The target is a Sigma-70, region 4 family protein.

Target sequence: MSKHNVVISPEEFAKRLSEADVFSFSYKNPFVLACLYYVEGMSTVEMAELLGCEQRTIRRYMNYYGLKRFTKDYAFLVKQYGIQGALSMRKPTFYPLGRHND

Starting nanobody binder, numbered sequentially along the chain: ELQLVESGGGLVQAGGSLTVSCAASGRTISKAIMAWSRQAPGKERELVAGISSNGLTQYADTVKGRFTISRDNAKNTLYLQMNSLKPEDTAMYYCAALDIYYGGGRGAKEYWGQGTQVTVSG

Folding the sequences together gives this model.
Amino acid sequence: MSKHNVVISPEEFAKRLSEADVFSFSYKNPFVLACLYYVEGMSTVEMAELLGCEQRTIRRYMNYYGLKRFTKDYAFLVKQYGIQGALSMRKPTFYPLGRHND
Amino acid sequence: ELQLVESGGGLVQAGGSLTVSCAASGRTISKAIMAWSRQAPGKERELVAGISSNGLTQYADTVKGRFTISRDNAKNTLYLQMNSLKPEDTAMYYCAALDIYYGGGRGAKEYWGQGTQVTVSG
């Protein structure tokens, strides 16, 4: 996880993880978010529909857990070619943490 | 329809090792998010390990370093290798799948097996 744009103390990070519902299939589980976004290549809109919440909620929890979102140009490659296709073309690029829109 | 059947549970001494398996049928698990959960008597169910379609793994802190989740897509089977077992690992262990393509990709559905009992004696 990059820490350059959002500086979180080790104590605050531990607190956030302790509040995570790492024991359920929900948007409050950073593993679920990472799988849907980075492995399956879902957009945050698709993730929200899948998990039954607002897109803002997905973006909020991703940011809270330090999961960076792709830049728009890279997200387009993921949409066009899938995550594996996009990875074969170039390295992912990301917005810094703390963005609320993409 | 996806069906999950766990096996391999049993009685094992503290410090010992055990592998539990989850055979899937009806659909391939190659694209599912898979997990092992456990429930001890009087306790809430907890997800102890998860694995993504491409092999990304997660572990509960209580089992990290001792348990290993893996998937064999050719056998359509999920595994949990449990080492350095402790009495507090005693629980019913359930295989779980999150099918994110349910209903033609518009919904998610959780599938759970019947469980296999693991009992660790001190």
């Amino acid at each position: 996880m990059s820490k350059h744009n959002v500086v979180i103390s080790p104590e605050e990070f531990a607190k956030r993880l302790s509040e995570a519902d790492v024991f359920s299939f929900s948007y409050k589980n950073p593993f679920v978010l990472a799988c849907l976004y980075y492995v399956e290549g879902m957009s945050t809109v698709e993730m929200a529909e899948l998990l039954g919440c607002e897109q803002r909620t997905i973006r909020r929890y991703m940011n809270y857990y330090g999961l960076k979102r792709f830049t728009k140009d890279y997200a387009f490659l993921v949409k066009q070619y899938g995550i594996q296709g996009a990875l074969s073309m170039r390295k992912p690029t990301f917005y810094p943490l703390g963005r609320h829109n993409d | 329809e996806l069906q999950l059947v766990e096996s391999g549970g049993g009685l094992v001494q503290a410090g010992g090792s055990l592998t539990v398996s989850c055979a899937a049928s009806g659909r391939t698990i190659s694209k599912a998010i898979m997990a092992w959960s456990r429930q001890a008597p009087g306790k809430e169910r907890e997800l102890v390990a998860g694995i993504s379609s491409n092999g990304l793994t997660q572990y509960a802190d209580t089992v990290k370093g001792r348990f290993t989740i893996s998937r064999d897509n050719a056998k359509n089977t999920l595994y949990l290798q449990m080492n350095s077992l402790k009495p507090e690992d005693t629980a019913m262990y359930y295989c779980a799948a999150l099918d994110i393509y349910y209903g033609g990709g518009r919904g998610a559905k959780e599938y759970w097996g019947q469980g296999t009992q693991v009992t660790v004696s001190g």

Every structure here, and every gain, loss or neutral effect, is computed rather than measured.

What does G107K do in the binder's CDR3, where the glycine only grazes target L50?

Result: Predicted affinity rises, and K107 enters the parent sequence. The lysine also makes only marginal contact with target L50, so the contacts do not explain the gain.

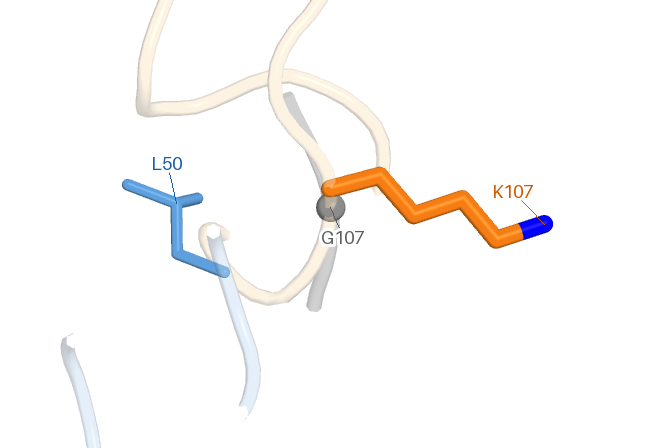
G107K beside target L50, with the old side chain in gray, the new one in orange and the target in blue. These views use one predicted model apiece and draw its polar contacts as dashes; the text counts only contacts that most of the models share.

CDR3 residue E110 rests against target F25. How does the mutation E110W fare?

Result: It is strongly disfavored by the calculation, and the parent sequence stays. No reliable binding pose emerges. Pairing two aromatic rings can be productive, but tryptophan may be too large for this space.

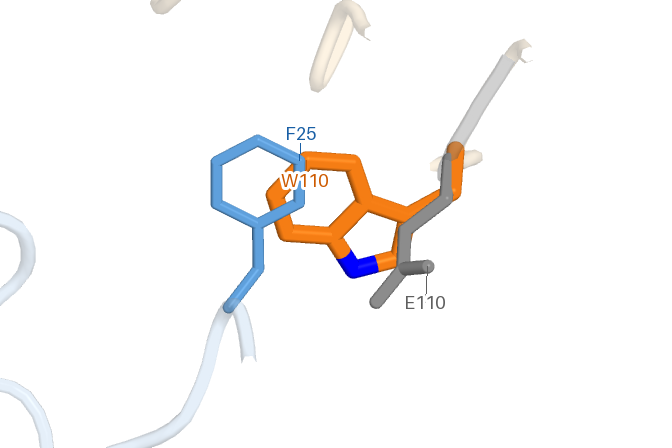
E110W near target F25, with the variant laid onto the parent's pose.

In CDR1, I33 contacts target F31 and C35, and A35 brushes target F25; in CDR2, S52 meets target C35 and V39. What happens with I33F, A35Y and S52M together?

Result: Predicted affinity falls sharply, and none is kept. The binder cannot be placed with confidence. All three side chains grow, which suggests crowding of the hydrophobic patch, though no single mutation can be blamed.

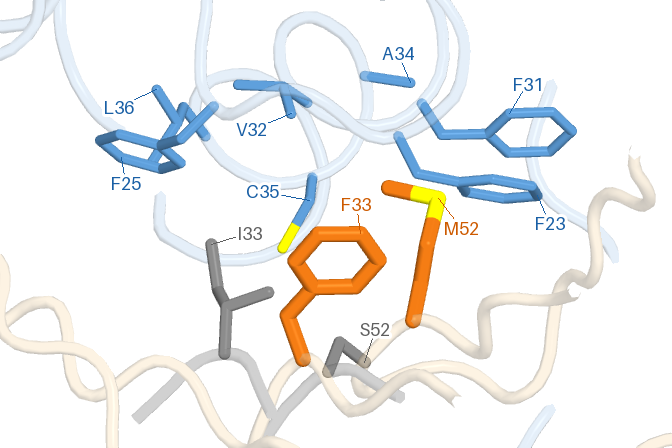
S52M and I33F with target F23, F25, F31, V32, A34, C35 and L36.

G50 in CDR2 lies just within reach of target F31. What is the effect of G50L?

Result: The mutation is expected to hurt, so glycine stays. The leucine packs against target Y38, with the binder in a different pose. Probably the original arrangement has no room for it.

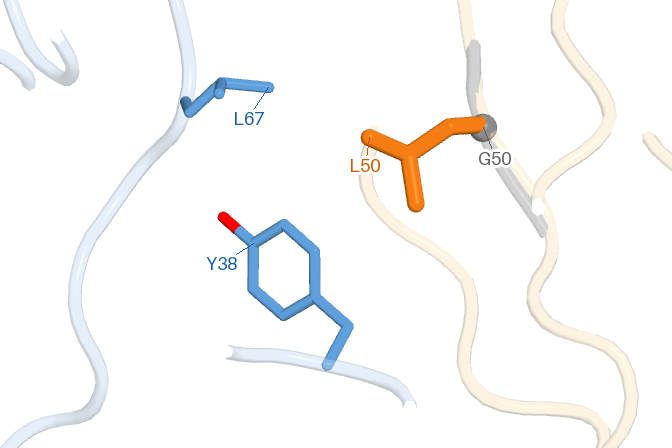
G50L with target Y38 and L67, the parent binder laid onto the new pose.

How does G50V, a shorter replacement for the same glycine near target F31, compare with the parent sequence?

Result: Predicted affinity decreases greatly, and the variant is dropped. No dependable pose is found. Valine and leucine both lose to glycine, suggesting that this position needs either minimal bulk or glycine's backbone freedom.

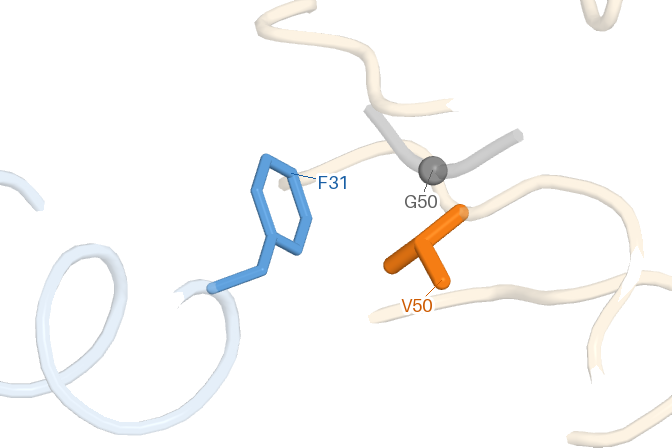
G50V beside target F31.

R106 in CDR3 forms a salt bridge with target E49. What follows from R106I?

Result: The calculation strongly disfavors it, and arginine is retained. The binder's placement becomes uncertain. Isoleucine cannot pair with a carboxylate, so losing a positive charge beside this acidic stretch of helix is a plausible cause.

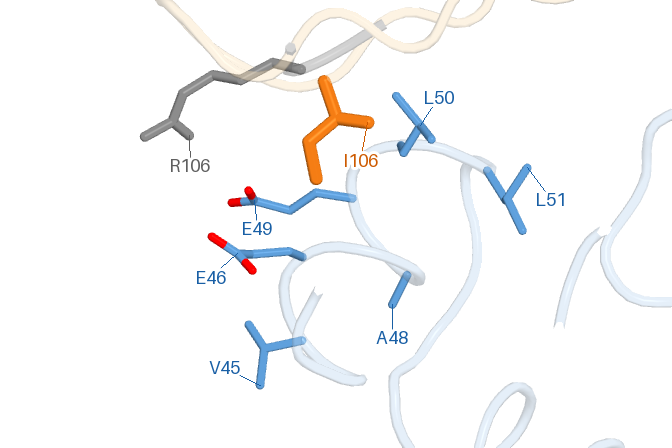
R106I laid onto the parent's pose, with target V45, E46, A48, E49, L50 and L51.

What does A35V do in CDR1, where the alanine lightly touches target F25?

Result: Predicted affinity is essentially unchanged, and the parent sequence keeps A35. The valine packs against target F25 and F31, and binder E110 gains a hydrogen bond to the backbone of target F25. A small hydrophobic side chain seems to fit, but added contacts need not bring an advantage.

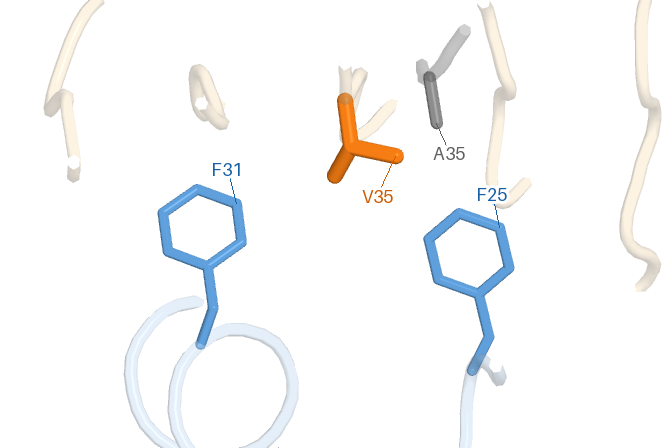
A35V with target F25 and F31.

In CDR2, Q58 lies against target F31, which G50 only skims. How do G50V and Q58M fare as a pair?

Result: The pair is expected to hurt badly and is set aside. It yields no trustworthy pose. G50V alone already causes a large loss, so little can be learned about methionine except that it offers no rescue.

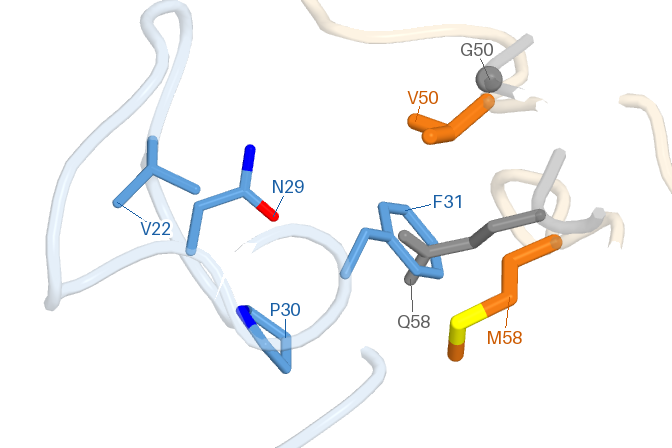
Q58M and G50V with target V22, N29, P30 and F31.

T57 in CDR2 grazes target F31, while R106 in CDR3 pairs with target E49. What happens with T57F and R106Y?

Result: Predicted affinity falls steeply, leaving the parent sequence as it is. The complex cannot be modelled with confidence. As with R106I, removal of the arginine may be responsible, although the bulk of binder F57 could also contribute.

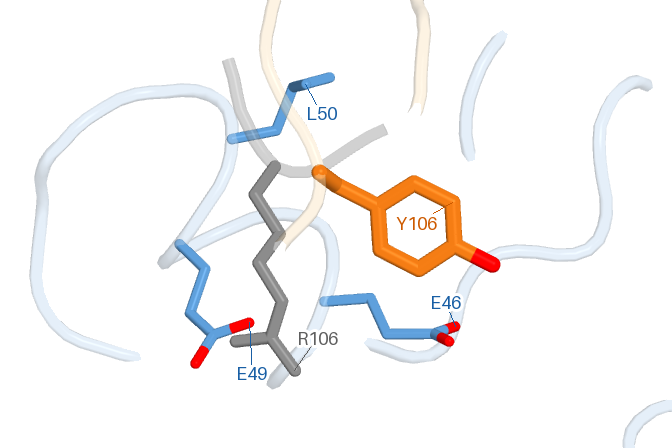
R106Y laid onto the parent's pose, with target E46, E49 and L50.

L56 in CDR2 contacts target F31, and Y102 in CDR3 has no consistent target partner. What do L56F and Y102R do?

Result: Predicted affinity increases, and both mutations join the parent sequence. F56 rests on target V39. R102 forms a salt bridge with target E46, packs against target M42 and donates a hydrogen bond to the backbone of target E40. Elsewhere, binder A108 gains a backbone-to-backbone hydrogen bond with target L50, while binder R106 loses its salt bridge to target E49.

Arginine's reach and charge appear to suit this acidic surface and may offset the lost bridge, but the gain cannot be assigned to either mutation alone.

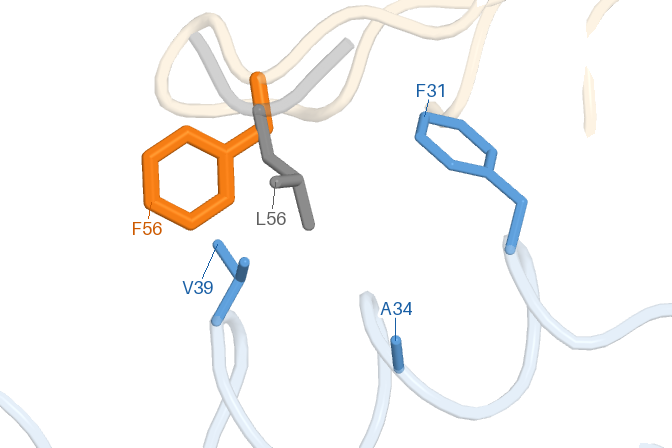
L56F with target F31, A34 and V39.

CDR2 residues N54 and Q58 sit against target V39 and F31, respectively. How does a variant with N54F and Q58I compare?

Result: It is heavily disfavored by the calculation and is not adopted. F54 contacts target V39 and E40, and I58 still meets target F31. These contacts give no clear reason for so large a loss.

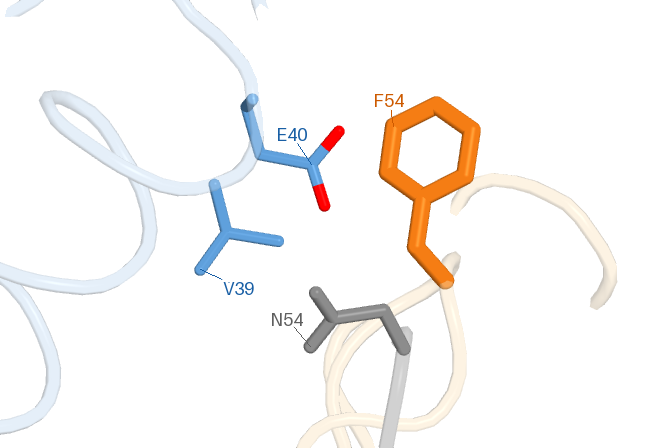
N54F with target V39 and E40.

Binder N54 and F56 both touch target V39. What if N54F is paired with the reversion F56L?

Result: Predicted affinity decreases, and the parent sequence stands. F54 stays against target V39, while L56 reaches target F31 and V39. Hydrophobic contact is preserved, so the cost may lie in how the loop accommodates these residues.

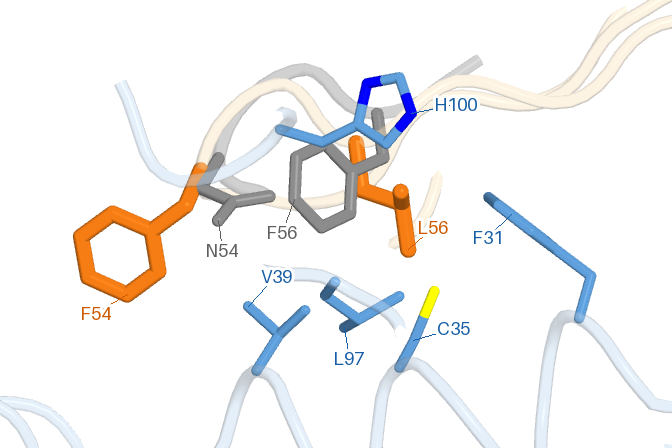
F56L and N54F with target F31, C35, V39, L97 and H100.

What does N54F do by itself, replacing the asparagine that lies against target V39?

Result: It is expected to hurt considerably and is not kept. The ring still contacts target V39, so simple loss of that contact is no explanation. The penalty is milder with leucine at binder position 56, suggesting that the fit of F54 depends on its loop neighbors.

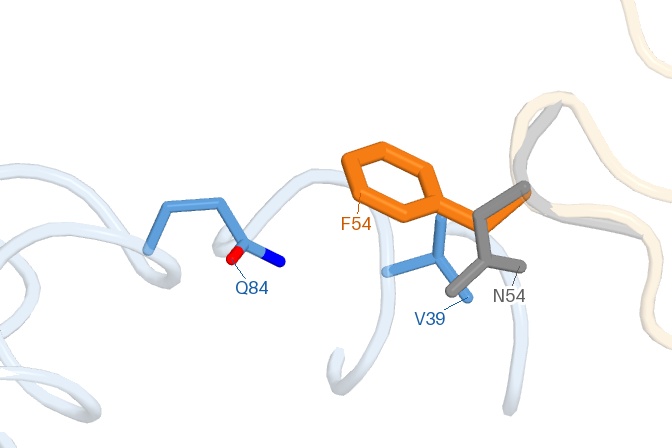
N54F with target V39 and Q84, the parent binder laid onto the new pose.

In CDR3, A97 brushes target F25 and E110 packs against it. What is the effect of A97R with E110R?

Result: A large fall in predicted affinity rules the pair out. No convincing pose is obtained. Two long, positively charged side chains may crowd the aromatic ring or repel each other; their separate effects are unknown.

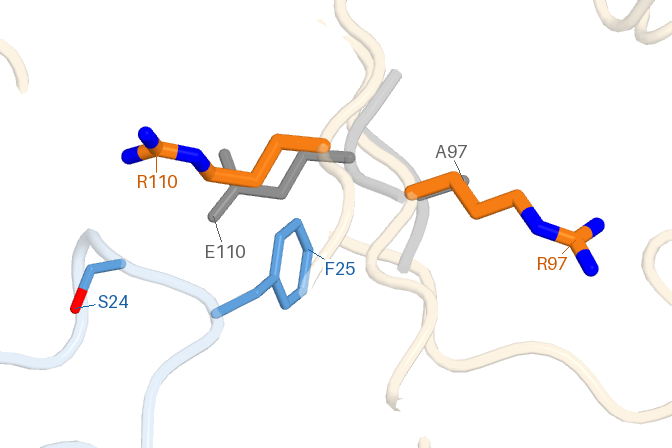
E110R and A97R laid onto the parent's pose, with target S24 and F25.

How does N54P fare at the CDR2 asparagine that contacts target V39?

Result: The calculation disfavors it, and the parent sequence is unchanged. Proline keeps the contact with target V39, but the pose shifts. Binder I33 gains contact with target L36 and binder W112 with target F23, while binder L47 loses target V22. Proline's constrained backbone may reshape the loop unhelpfully.

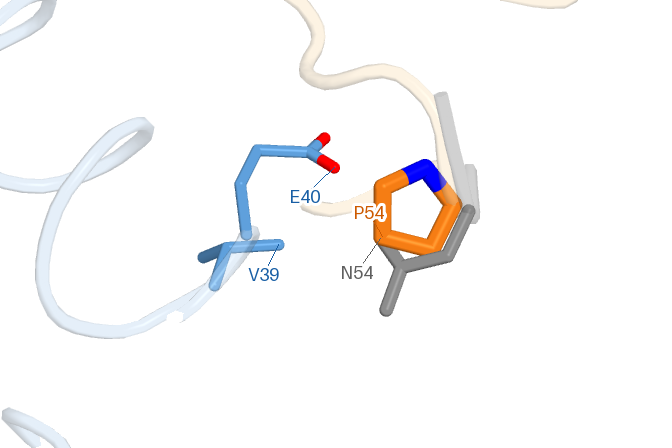
N54P with target V39 and E40.

In CDR2, N54 meets target V39, G55 has no stable target contact and Q58 meets target F31. What happens with N54F, G55A and Q58I together?

Result: Predicted affinity rises greatly, and all three are carried forward. F54 only grazes target V39, A55 has no steady partner and I58 packs against target F31. Binder F56 gains contacts with target F31, A34 and C35, while binder E46 loses its contact with target F23.

This variant differs only by G55A from the heavily disfavored N54F and Q58I pair, so alanine makes the difference in this background. It probably acts through loop shape, restricting the backbone so that F56 settles onto the target helix. Whether G55A would help alone is untested.

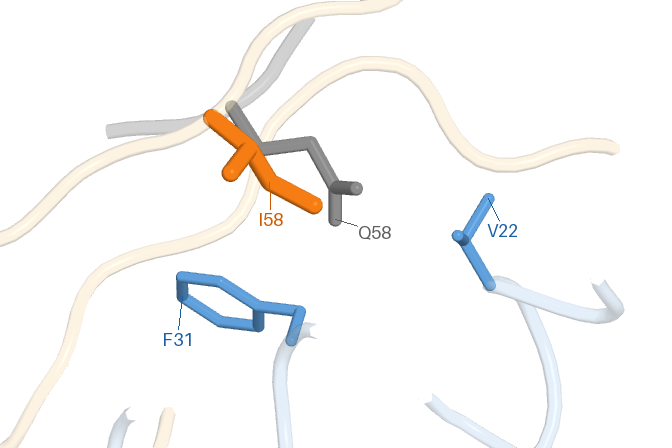
Q58I with target V22 and F31.

That variant is the best overall, carrying N54F, G55A, L56F, Q58I, Y102R and G107K. The calculation strongly favors it over the starting nanobody and models its interface with confidence.

Final sequence: ELQLVESGGGLVQAGGSLTVSCAASGRTISKAIMAWSRQAPGKERELVAGISSFAFTIYADTVKGRFTISRDNAKNTLYLQMNSLKPEDTAMYYCAALDIYRGGGRKAKEYWGQGTQVTVSG

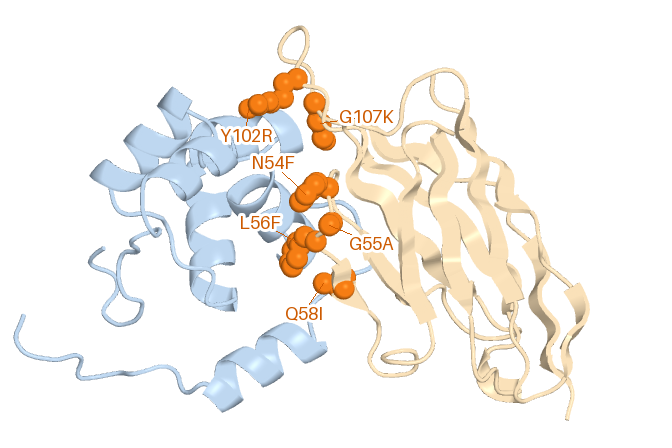
The whole final complex, with the target in pale blue, the binder in pale orange and the side chains that differ from the start as orange spheres.

The predictions favor a binder that covers this target's hydrophobic patch with closely fitting side chains. Binder I33, F56 and I58 gather around target F31, with I33 and F56 extending along its helix and the small S52 meeting target C35 and V39. Binder A96, L98 and E110 surround target F25. The framework contributes too, with S37, R45 and W112 against target F23 and L47 against target V22.

At the target's acidic residues, the favored design supplies positive charges and hydrogen bonds: binder K31 and S53 engage target E40, and binder R102 pairs with target E46. Nearby, binder I100 and A108 give nonpolar cover to target L50. Arginine is the safest choice at binder position 106, although its salt bridge is absent from the final model.

The predictions argue against replacing binder G50, enlarging binder positions 33, 35 and 52 together, or placing tryptophan or a pair of arginines beside target F25. At binder position 54, proline is disfavored, and phenylalanine is favored only in the company of A55 and I58. CDR2 is therefore best treated as a unit, with F54, A55, F56 and I58 kept together, including the alanine that makes no steady contact with the target.